User: The target is 50S ribosomal protein L22 from Thermoproteaceae: MPSPLVLHRLLAVRSLALRRGVWFRVRPAARALIDAVIIHLRRGGRVKSPALIDALKRAVEEALSLAAPLRVKAKALGYAIAAKLGITVDEERAIALGIQWINTPKRYRGEMLLTWTVAP

The starting design is a 91-residue minibinder: MTYEEEVDKFEKLQEELFSSIENILENDDVSPETMEKYEKLSEQYDKLSEEDEKEIKSKSPEEFDEVDKRILWLLFGGFDGYYENLEEFLQ

Co-folded model of the target and the binder:
Amino acid sequence: MPSPLVLHRLLAVRSLALRRGVWFRVRPAARALIDAVIIHLRRGGRVKSPALIDALKRAVEEALSLAAPLRVKAKALGYAIAAKLGITVDEERAIALGIQWINTPKRYRGEMLLTWTVAP
Amino acid sequence: MTYEEEVDKFEKLQEELFSSIENILENDDVSPETMEKYEKLSEQYDKLSEEDEKEIKSKSPEEFDEVDKRILWLLFGGFDGYYENLEEFLQ
């Protein structure tokens, strides 16, 4: 496995997750693994263990899933919320609902959801 | 277990986990026992972290005591530096 390519990918994934404010939502053990591997690769080391490579791939996938573009995350979330509310939404309304949910503090979410069930 | 004891356990697990990963990275993957130790430490650390996250998510920031802030430091790399993102995390 070419170390410089792996190093660049890990740094990019970590940086993206930090910029999107989701790095600390990644499981702590997965973060520890990514950070430890980054340090090891910067020293010119290699990742040899197939089991550790598999764990690293899962950690990277978790970070990328959390860092998905806002519109993609909002769409998936909006469809899930609409399904729970028993309403039908198109793609743009699903995105709008998801964005509104993401931007609404937990204590106000109940009130926010009522605006979607009583009046379009 | 008190919050102080839990924080000490968390710090120790973090150190042991990082050491186990370094051991695998710096040496040939010699035995299933070595991988098992890493996997058990990883699971223990995540379970303990999950418990602390659940506790913190049950409170508002005004309710955080000194132990909560120390756990936040361990989980988020600093209370002040990452506090701006905490409400998003607690959504």
């Amino acid at each position: 496995m070419p170390s410089p390519l792996v190093l660049h990918r890990l740094l990019a994934v970590r940086s993206l997750a930090l910029r999107r404010g989701v790095w600390f939502r990644v499981r702590p053990a997965a973060r520890a693994l990514i950070d430890a591997v980054i340090i090891h690769l910067r020293r010119g080391g290699r990742v040899k263990s197939p089991a550790l490579i598999d764990a690293l791939k899962r950690a990277v996938e978790e970070a990328l899933s959390l860092a998905a573009p806002l519109r993609v995350k909002a769409k998936a979330l909006g469809y899930a919320i609409a399904a729970k509310l028993g309403i039908t939404v198109d793609e743009e309304r699903a995105i709008a609902l998801g964005i509104q949910w993401i931007n609404t503090p937990k204590r106000y979410r109940g009130e926010m959801l009522l605006t979607w069930t009583v009046a379009p | 277990m008190t919050y102080e004891e839990e924080v000490d356990k968390f710090e120790k697990l973090q150190e042991e986990l990082f050491s186990s990963i370094e051991n695998i990275l710096e040496n040939d993957d010699v035995s299933p026992e070595t991988m098992e130790k890493y996997e058990k430490l990883s699971e223990q650390y995540d379970k303990l972290s999950e418990e602390d996250e659940k506790e913190i998510k049950s409170k508002s920031p005004e309710e955080f005591d000194e132990v909560d802030k120390r756990i936040l430091w361990l989980l988020f790399g600093g209370f002040d530096g990452y506090y701006e993102n905490l409400e998003e995390f607690l959504q």

What is the site like?

Expert: It is largely helical, with nonpolar target residues such as Phe24, Ala29, Leu33, Ala36 and Leu52 alongside basic Arg27, Arg31, Arg43 and Lys48. All structures and binding effects here are computed, not measured, and may be mistaken.

User: The starting design has no reliably modelled placement, so its contacts are unknown. What does the loop substitution Gly77Pro do?

Expert: This design is predicted to bind more tightly and becomes the running best. Pro77 only grazes target Phe24, so the benefit may come from stiffening the loop.

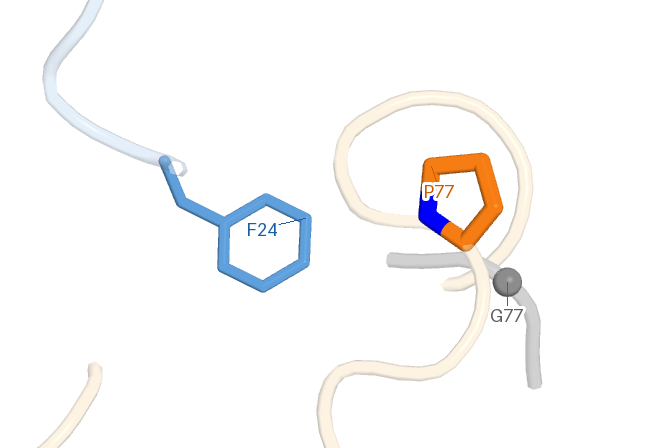
Gly77Pro near target Phe24, with the old binder overlaid on the new pose, the old residue gray, the new one orange and the target's residues blue. Only one of the repeated predictions is pictured each time, with dashes for its possible hydrogen bonds; some don't hold up in repeat predictions, and the text doesn't count them.

User: In binder helix 2, Met35 rests on target Ala51, Tyr38 on target Leu52, and Tyr45 on target Pro28 and Ala29. What about Met35Phe, Tyr38Phe and Tyr45Phe together?

Expert: The design is predicted to bind more weakly, with no dependable placement, so they are dropped. The lost hydroxyls or the rigid ring at 35 could be responsible.

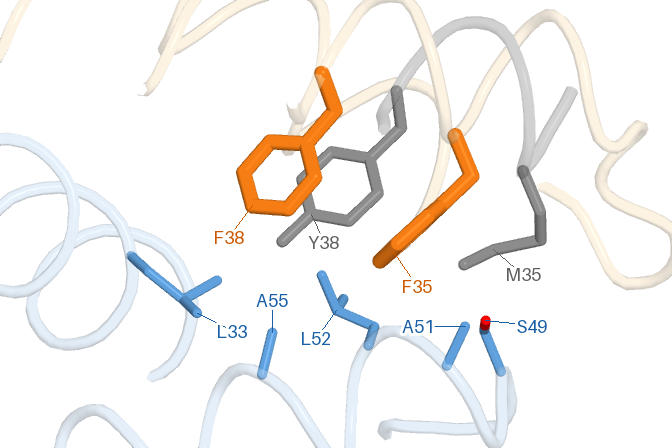
Met35Phe and Tyr38Phe beside target Leu33, Ala51 and Leu52.

User: Binder Asp28 forms a salt bridge with target Lys48. What if Asp28Trp joins Met35Gln and Tyr45Trp, at the positions facing target Ala51 and target Pro28 and Ala29?

Expert: That combination is predicted to bind far more weakly, and its position is uncertain. Lost charge pairing, added polarity at 35 or crowding by tryptophan might each contribute.

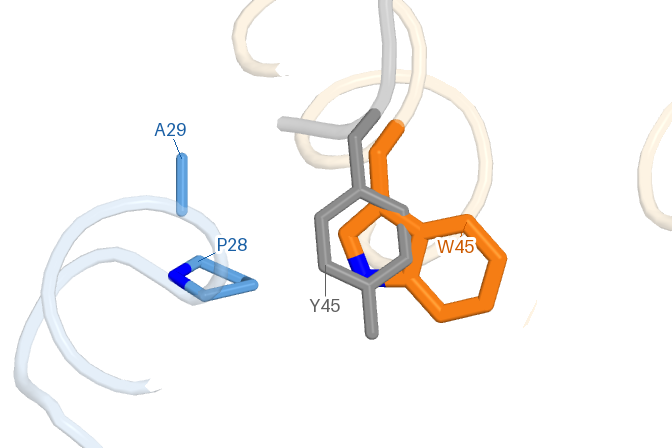
Tyr45Trp overlaid on the earlier pose, beside target Pro28 and Ala29.

User: Binder Val30, in a loop, just brushes target Ser49. How does Val30Asp fare?

Expert: It is predicted to bind more weakly. The binder shifts, Asp30 packs against and hydrogen-bonds to target Ser49, and binder Asp28 gains packing on target Lys48. These gains may not repay the cost of drawing a carboxylate out of water.

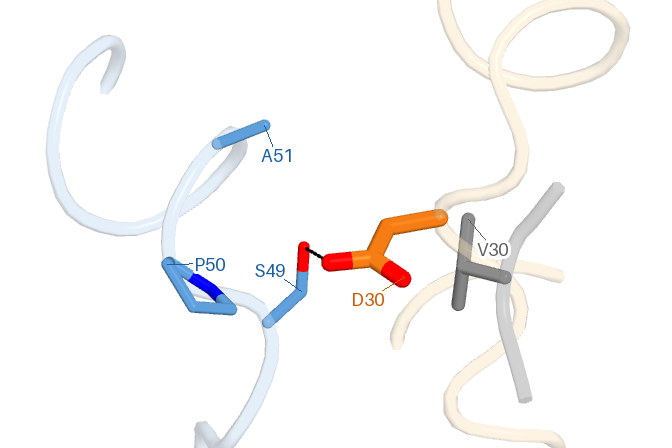
Val30Asp with target Ser49, Pro50 and Ala51.

User: Phe18 in binder helix 1 covers target Ala32 and Ala36. What happens with Phe18Met?

Expert: Weaker binding is predicted. The pose moves, and Met18 reaches only target Ala36. A broad ring probably covers these small side chains better than a flexible chain does.

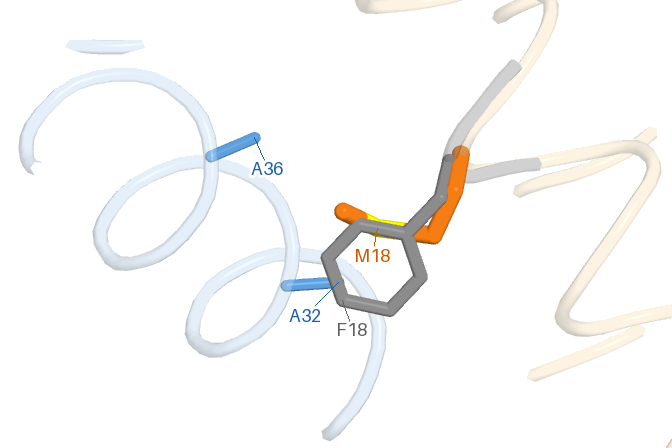
Phe18Met facing target Ala32 and Ala36.

User: Asp46 in binder helix 2 forms a salt bridge with target Arg27, and lies against target Ala29, hydrogen-bonding to its backbone. And Asp46Asn?

Expert: This design is predicted to bind more weakly. Asn46 preserves the interactions with target Ala29 but loses the salt bridge. Since the shapes are so similar, the negative charge is probably what matters.

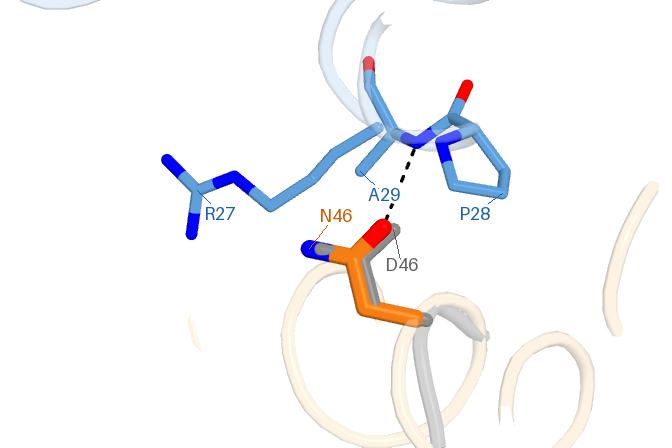
Asp46Asn beside target Arg27, Pro28 and Ala29.

User: Binder Glu84 sits in a loop, without lasting target contact. What does Glu84Ala do?

Expert: It leaves the design predicted to bind far more weakly, with no reliable placement. The contacts do not explain this, though longer-range attraction to the basic target might be involved.

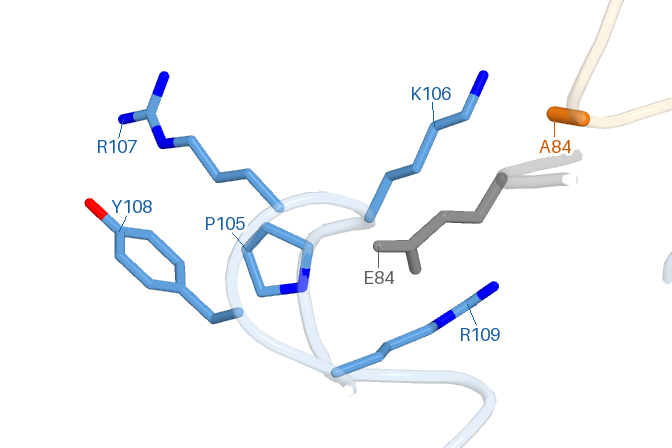
Glu84Ala overlaid on the earlier pose, with target Pro105 through Arg109.

User: Binder Ile21 meets target Leu33 and Ala36, Tyr45 meets target Pro28 and Ala29, and Pro77 grazes target Phe24. What of Ile21Leu, Tyr45Phe and Pro77Leu?

Expert: Together they give a design predicted to bind far more weakly, whose pose is unresolved. Altered packing, a missing hydroxyl and a looser loop are all possible causes.

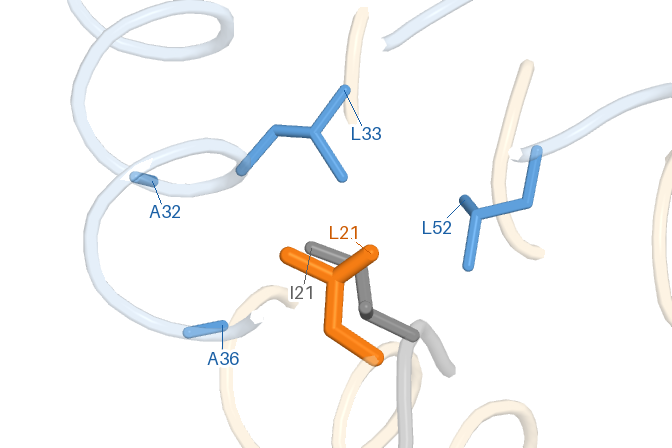
Ile21Leu among target Ala32, Leu33, Ala36 and Leu52.

User: How about Ile21Phe, Tyr82Trp and Tyr83Val? Binder Ile21 touches target Leu33 and Ala36, loop residue Tyr82 touches target Leu18, and Tyr83 has no consistent partner.

Expert: Much weaker binding is predicted, and no clear arrangement emerges. Larger rings may crowd the interface, or the loop may change shape, but the effects cannot be separated.

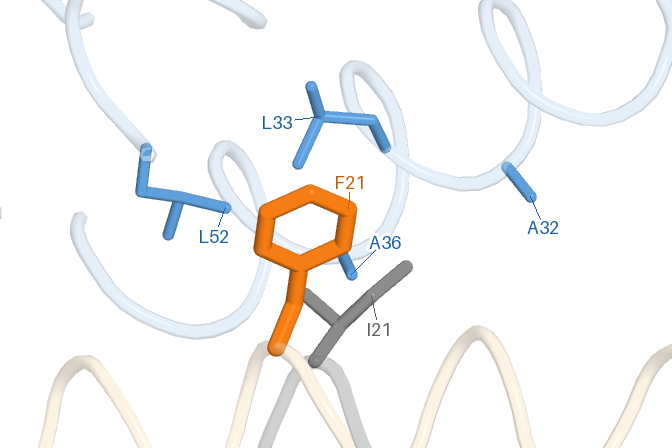
Ile21Phe overlaid on the earlier pose, near target Leu33, Ala36 and Leu52.

User: Glu26 in binder helix 1 makes a salt bridge with target Arg43. What follows from Glu26Thr?

Expert: The design is predicted to bind far more weakly and cannot be placed with confidence. Threonine is short, uncharged and less suited to helices, so it may sacrifice both the bridge and local structure.

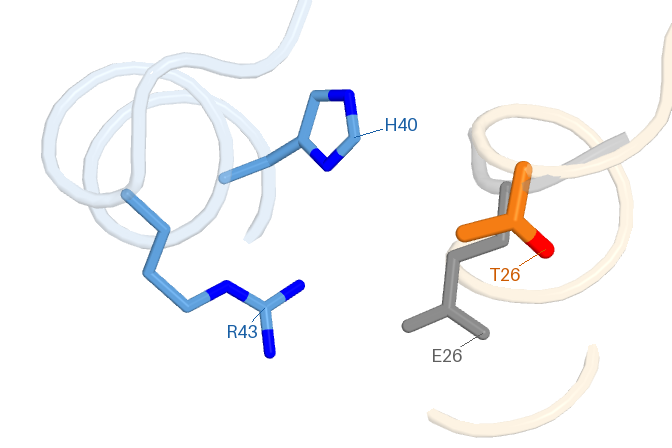
Glu26Thr overlaid on the earlier pose, with target His40 and Arg43.

User: Binder Ile24 lies against target Leu52, Glu26 pairs with target Arg43, and the backbone of Leu75 hydrogen-bonds to target Arg31. What about Ile24Lys, Glu26Asp and Leu75Thr?

Expert: This set is predicted to bind far more weakly, without a trustworthy pose. A charge against leucine, a shorter acid or a disturbed helix 3 could each be costly.

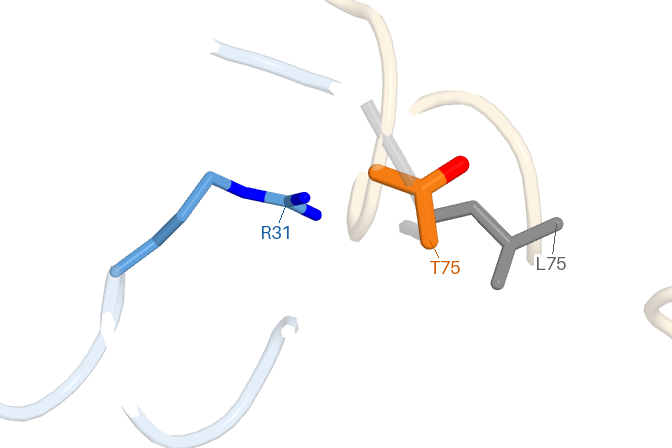
Leu75Thr overlaid on the earlier pose, beside target Arg31.

User: Leu25 in binder helix 1 nestles among target Val37, His40, Val47 and Leu52. How does Leu25Val do?

Expert: It is predicted to bind far more weakly, and its placement becomes uncertain. Valine is also hydrophobic, but probably too short to fill this pocket. The running best still carries only Gly77Pro.

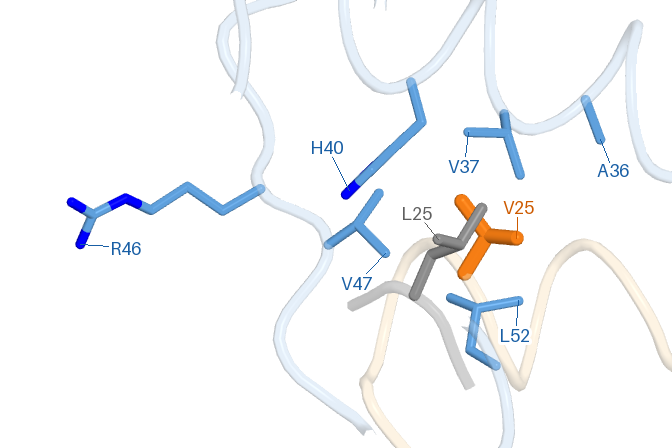
Leu25Val among target Val37, His40, Val47 and Leu52.

User: Binder Val30 brushes target Ser49, the binder's own Ser49 in helix 2 touches target Pro28, and loop residue Phe76 meets target Phe24. What do Val30Asp, Ser49Tyr and Phe76Tyr do together?

Expert: The design is predicted to bind more tightly, and all three enter the running best. Tyr49 keeps the contact with target Pro28 and adds a hydrogen bond to target Arg31, while Tyr76 stays on target Phe24. Asp30 again packs against and hydrogen-bonds to target Ser49, and binder Asp28 settles against target Lys48.

The pose shifts, and the binder loses Asp46's packing on target Ala29, Leu75's backbone bond to target Arg31 and Tyr82's contact with target Leu18. Since Val30Asp alone is unfavorable, the gain likely depends on one or both tyrosines, perhaps through Tyr49's longer reach, but neither is tested alone.

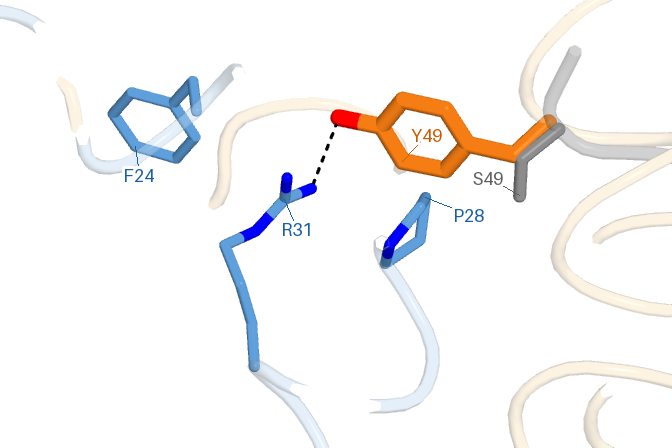
Ser49Tyr with target Phe24, Pro28 and Arg31.

User: Leu17 in binder helix 1 rests on target Ala29. What about Leu17Phe?

Expert: Compared with the running best, it is predicted to bind far more weakly. Yet Phe17 touches target Ala29 and Ala32, and binder Tyr82 regains target Leu18. The contacts do not account for the loss; the ring may strain the fit.

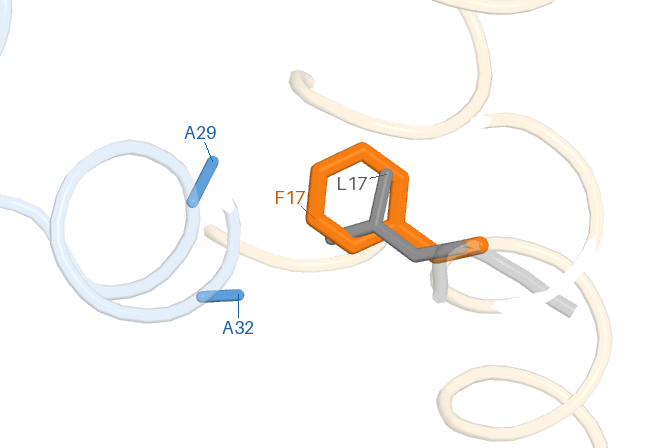
Leu17Phe near target Ala29 and Ala32, with the old binder overlaid on the new pose.

User: Binder Tyr38 leans on target Leu52. What does Tyr38Asp do?

Expert: Far weaker binding is predicted, with no dependable pose. The substitution probably removes useful packing and puts a charge beside a hydrophobic patch.

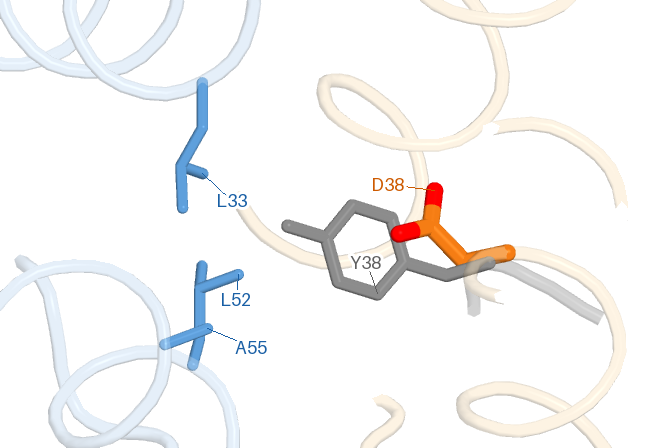
Tyr38Asp facing target Leu33, Leu52 and Ala55.

User: Trp73 in binder helix 3 makes no persistent target contact. How does Trp73Asn fare?

Expert: This design is predicted to bind more tightly and becomes the running best. Asn73 has no persistent partner either, so the contacts offer no explanation. A smaller, polar residue may simply suit this part of the binder.

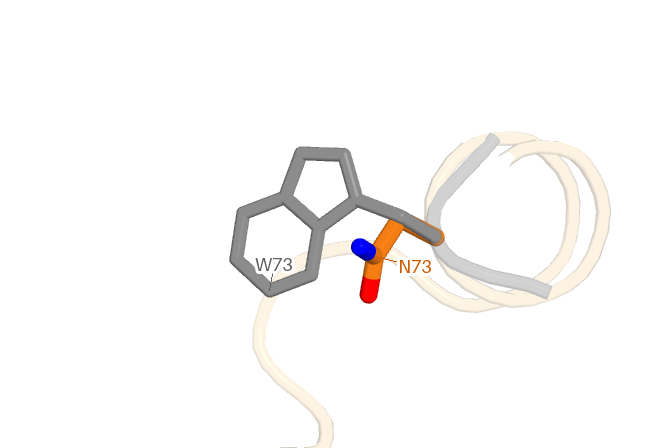
Trp73Asn, with the old binder overlaid on the new pose and no target residue near enough to draw.

User: Which design is best overall?

Expert: The one carrying Val30Asp, Ser49Tyr, Trp73Asn, Phe76Tyr and Gly77Pro. It is predicted to bind far more tightly than the start, with a confidently modelled interface.

Its sequence is: MTYEEEVDKFEKLQEELFSSIENILENDDDSPETMEKYEKLSEQYDKLYEEDEKEIKSKSPEEFDEVDKRILNLLYPGFDGYYENLEEFLQ

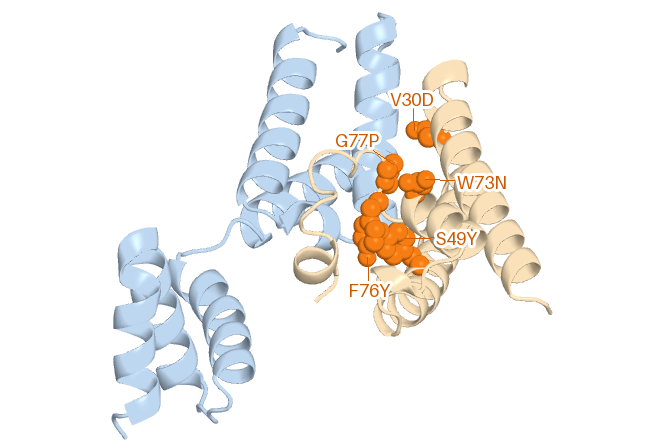
The whole final complex, with the target pale blue, the binder pale orange and side chains that differ from the start as orange spheres.

User: So what does this target want from a binder?

Expert: The predictions favor a closely fitted hydrophobic face. On binder helix 1, that means Leu17 on target Ala29, aromatic Phe18 on target Ala36, Ile21 on target Leu33 and Ala36, Ile24 on target Leu52, and full-length Leu25 in the pocket by target Val37 and Val47. Binder Met35, Tyr38 and Tyr45 extend the face over target Ala51, Leu52 and Pro28, while binder Tyr76 and Phe89 bring rings to target Phe24.

Around this face, they favor acids at binder positions 28 and 46, opposite target Lys48 and Arg27, and, as part of a combination, hydrogen bonds from binder Tyr49 and Asp30 to target Arg31 and Ser49. They also favor binder Glu26, Asn73, Pro77 and Glu84, although none has a steady contact in the final complex.

They argue against shortening binder Leu25, enlarging Leu17, replacing Tyr38 with an acid, or neutralizing Glu26, Asp46 or Glu84. Extra contacts alone do not ensure tighter predicted binding.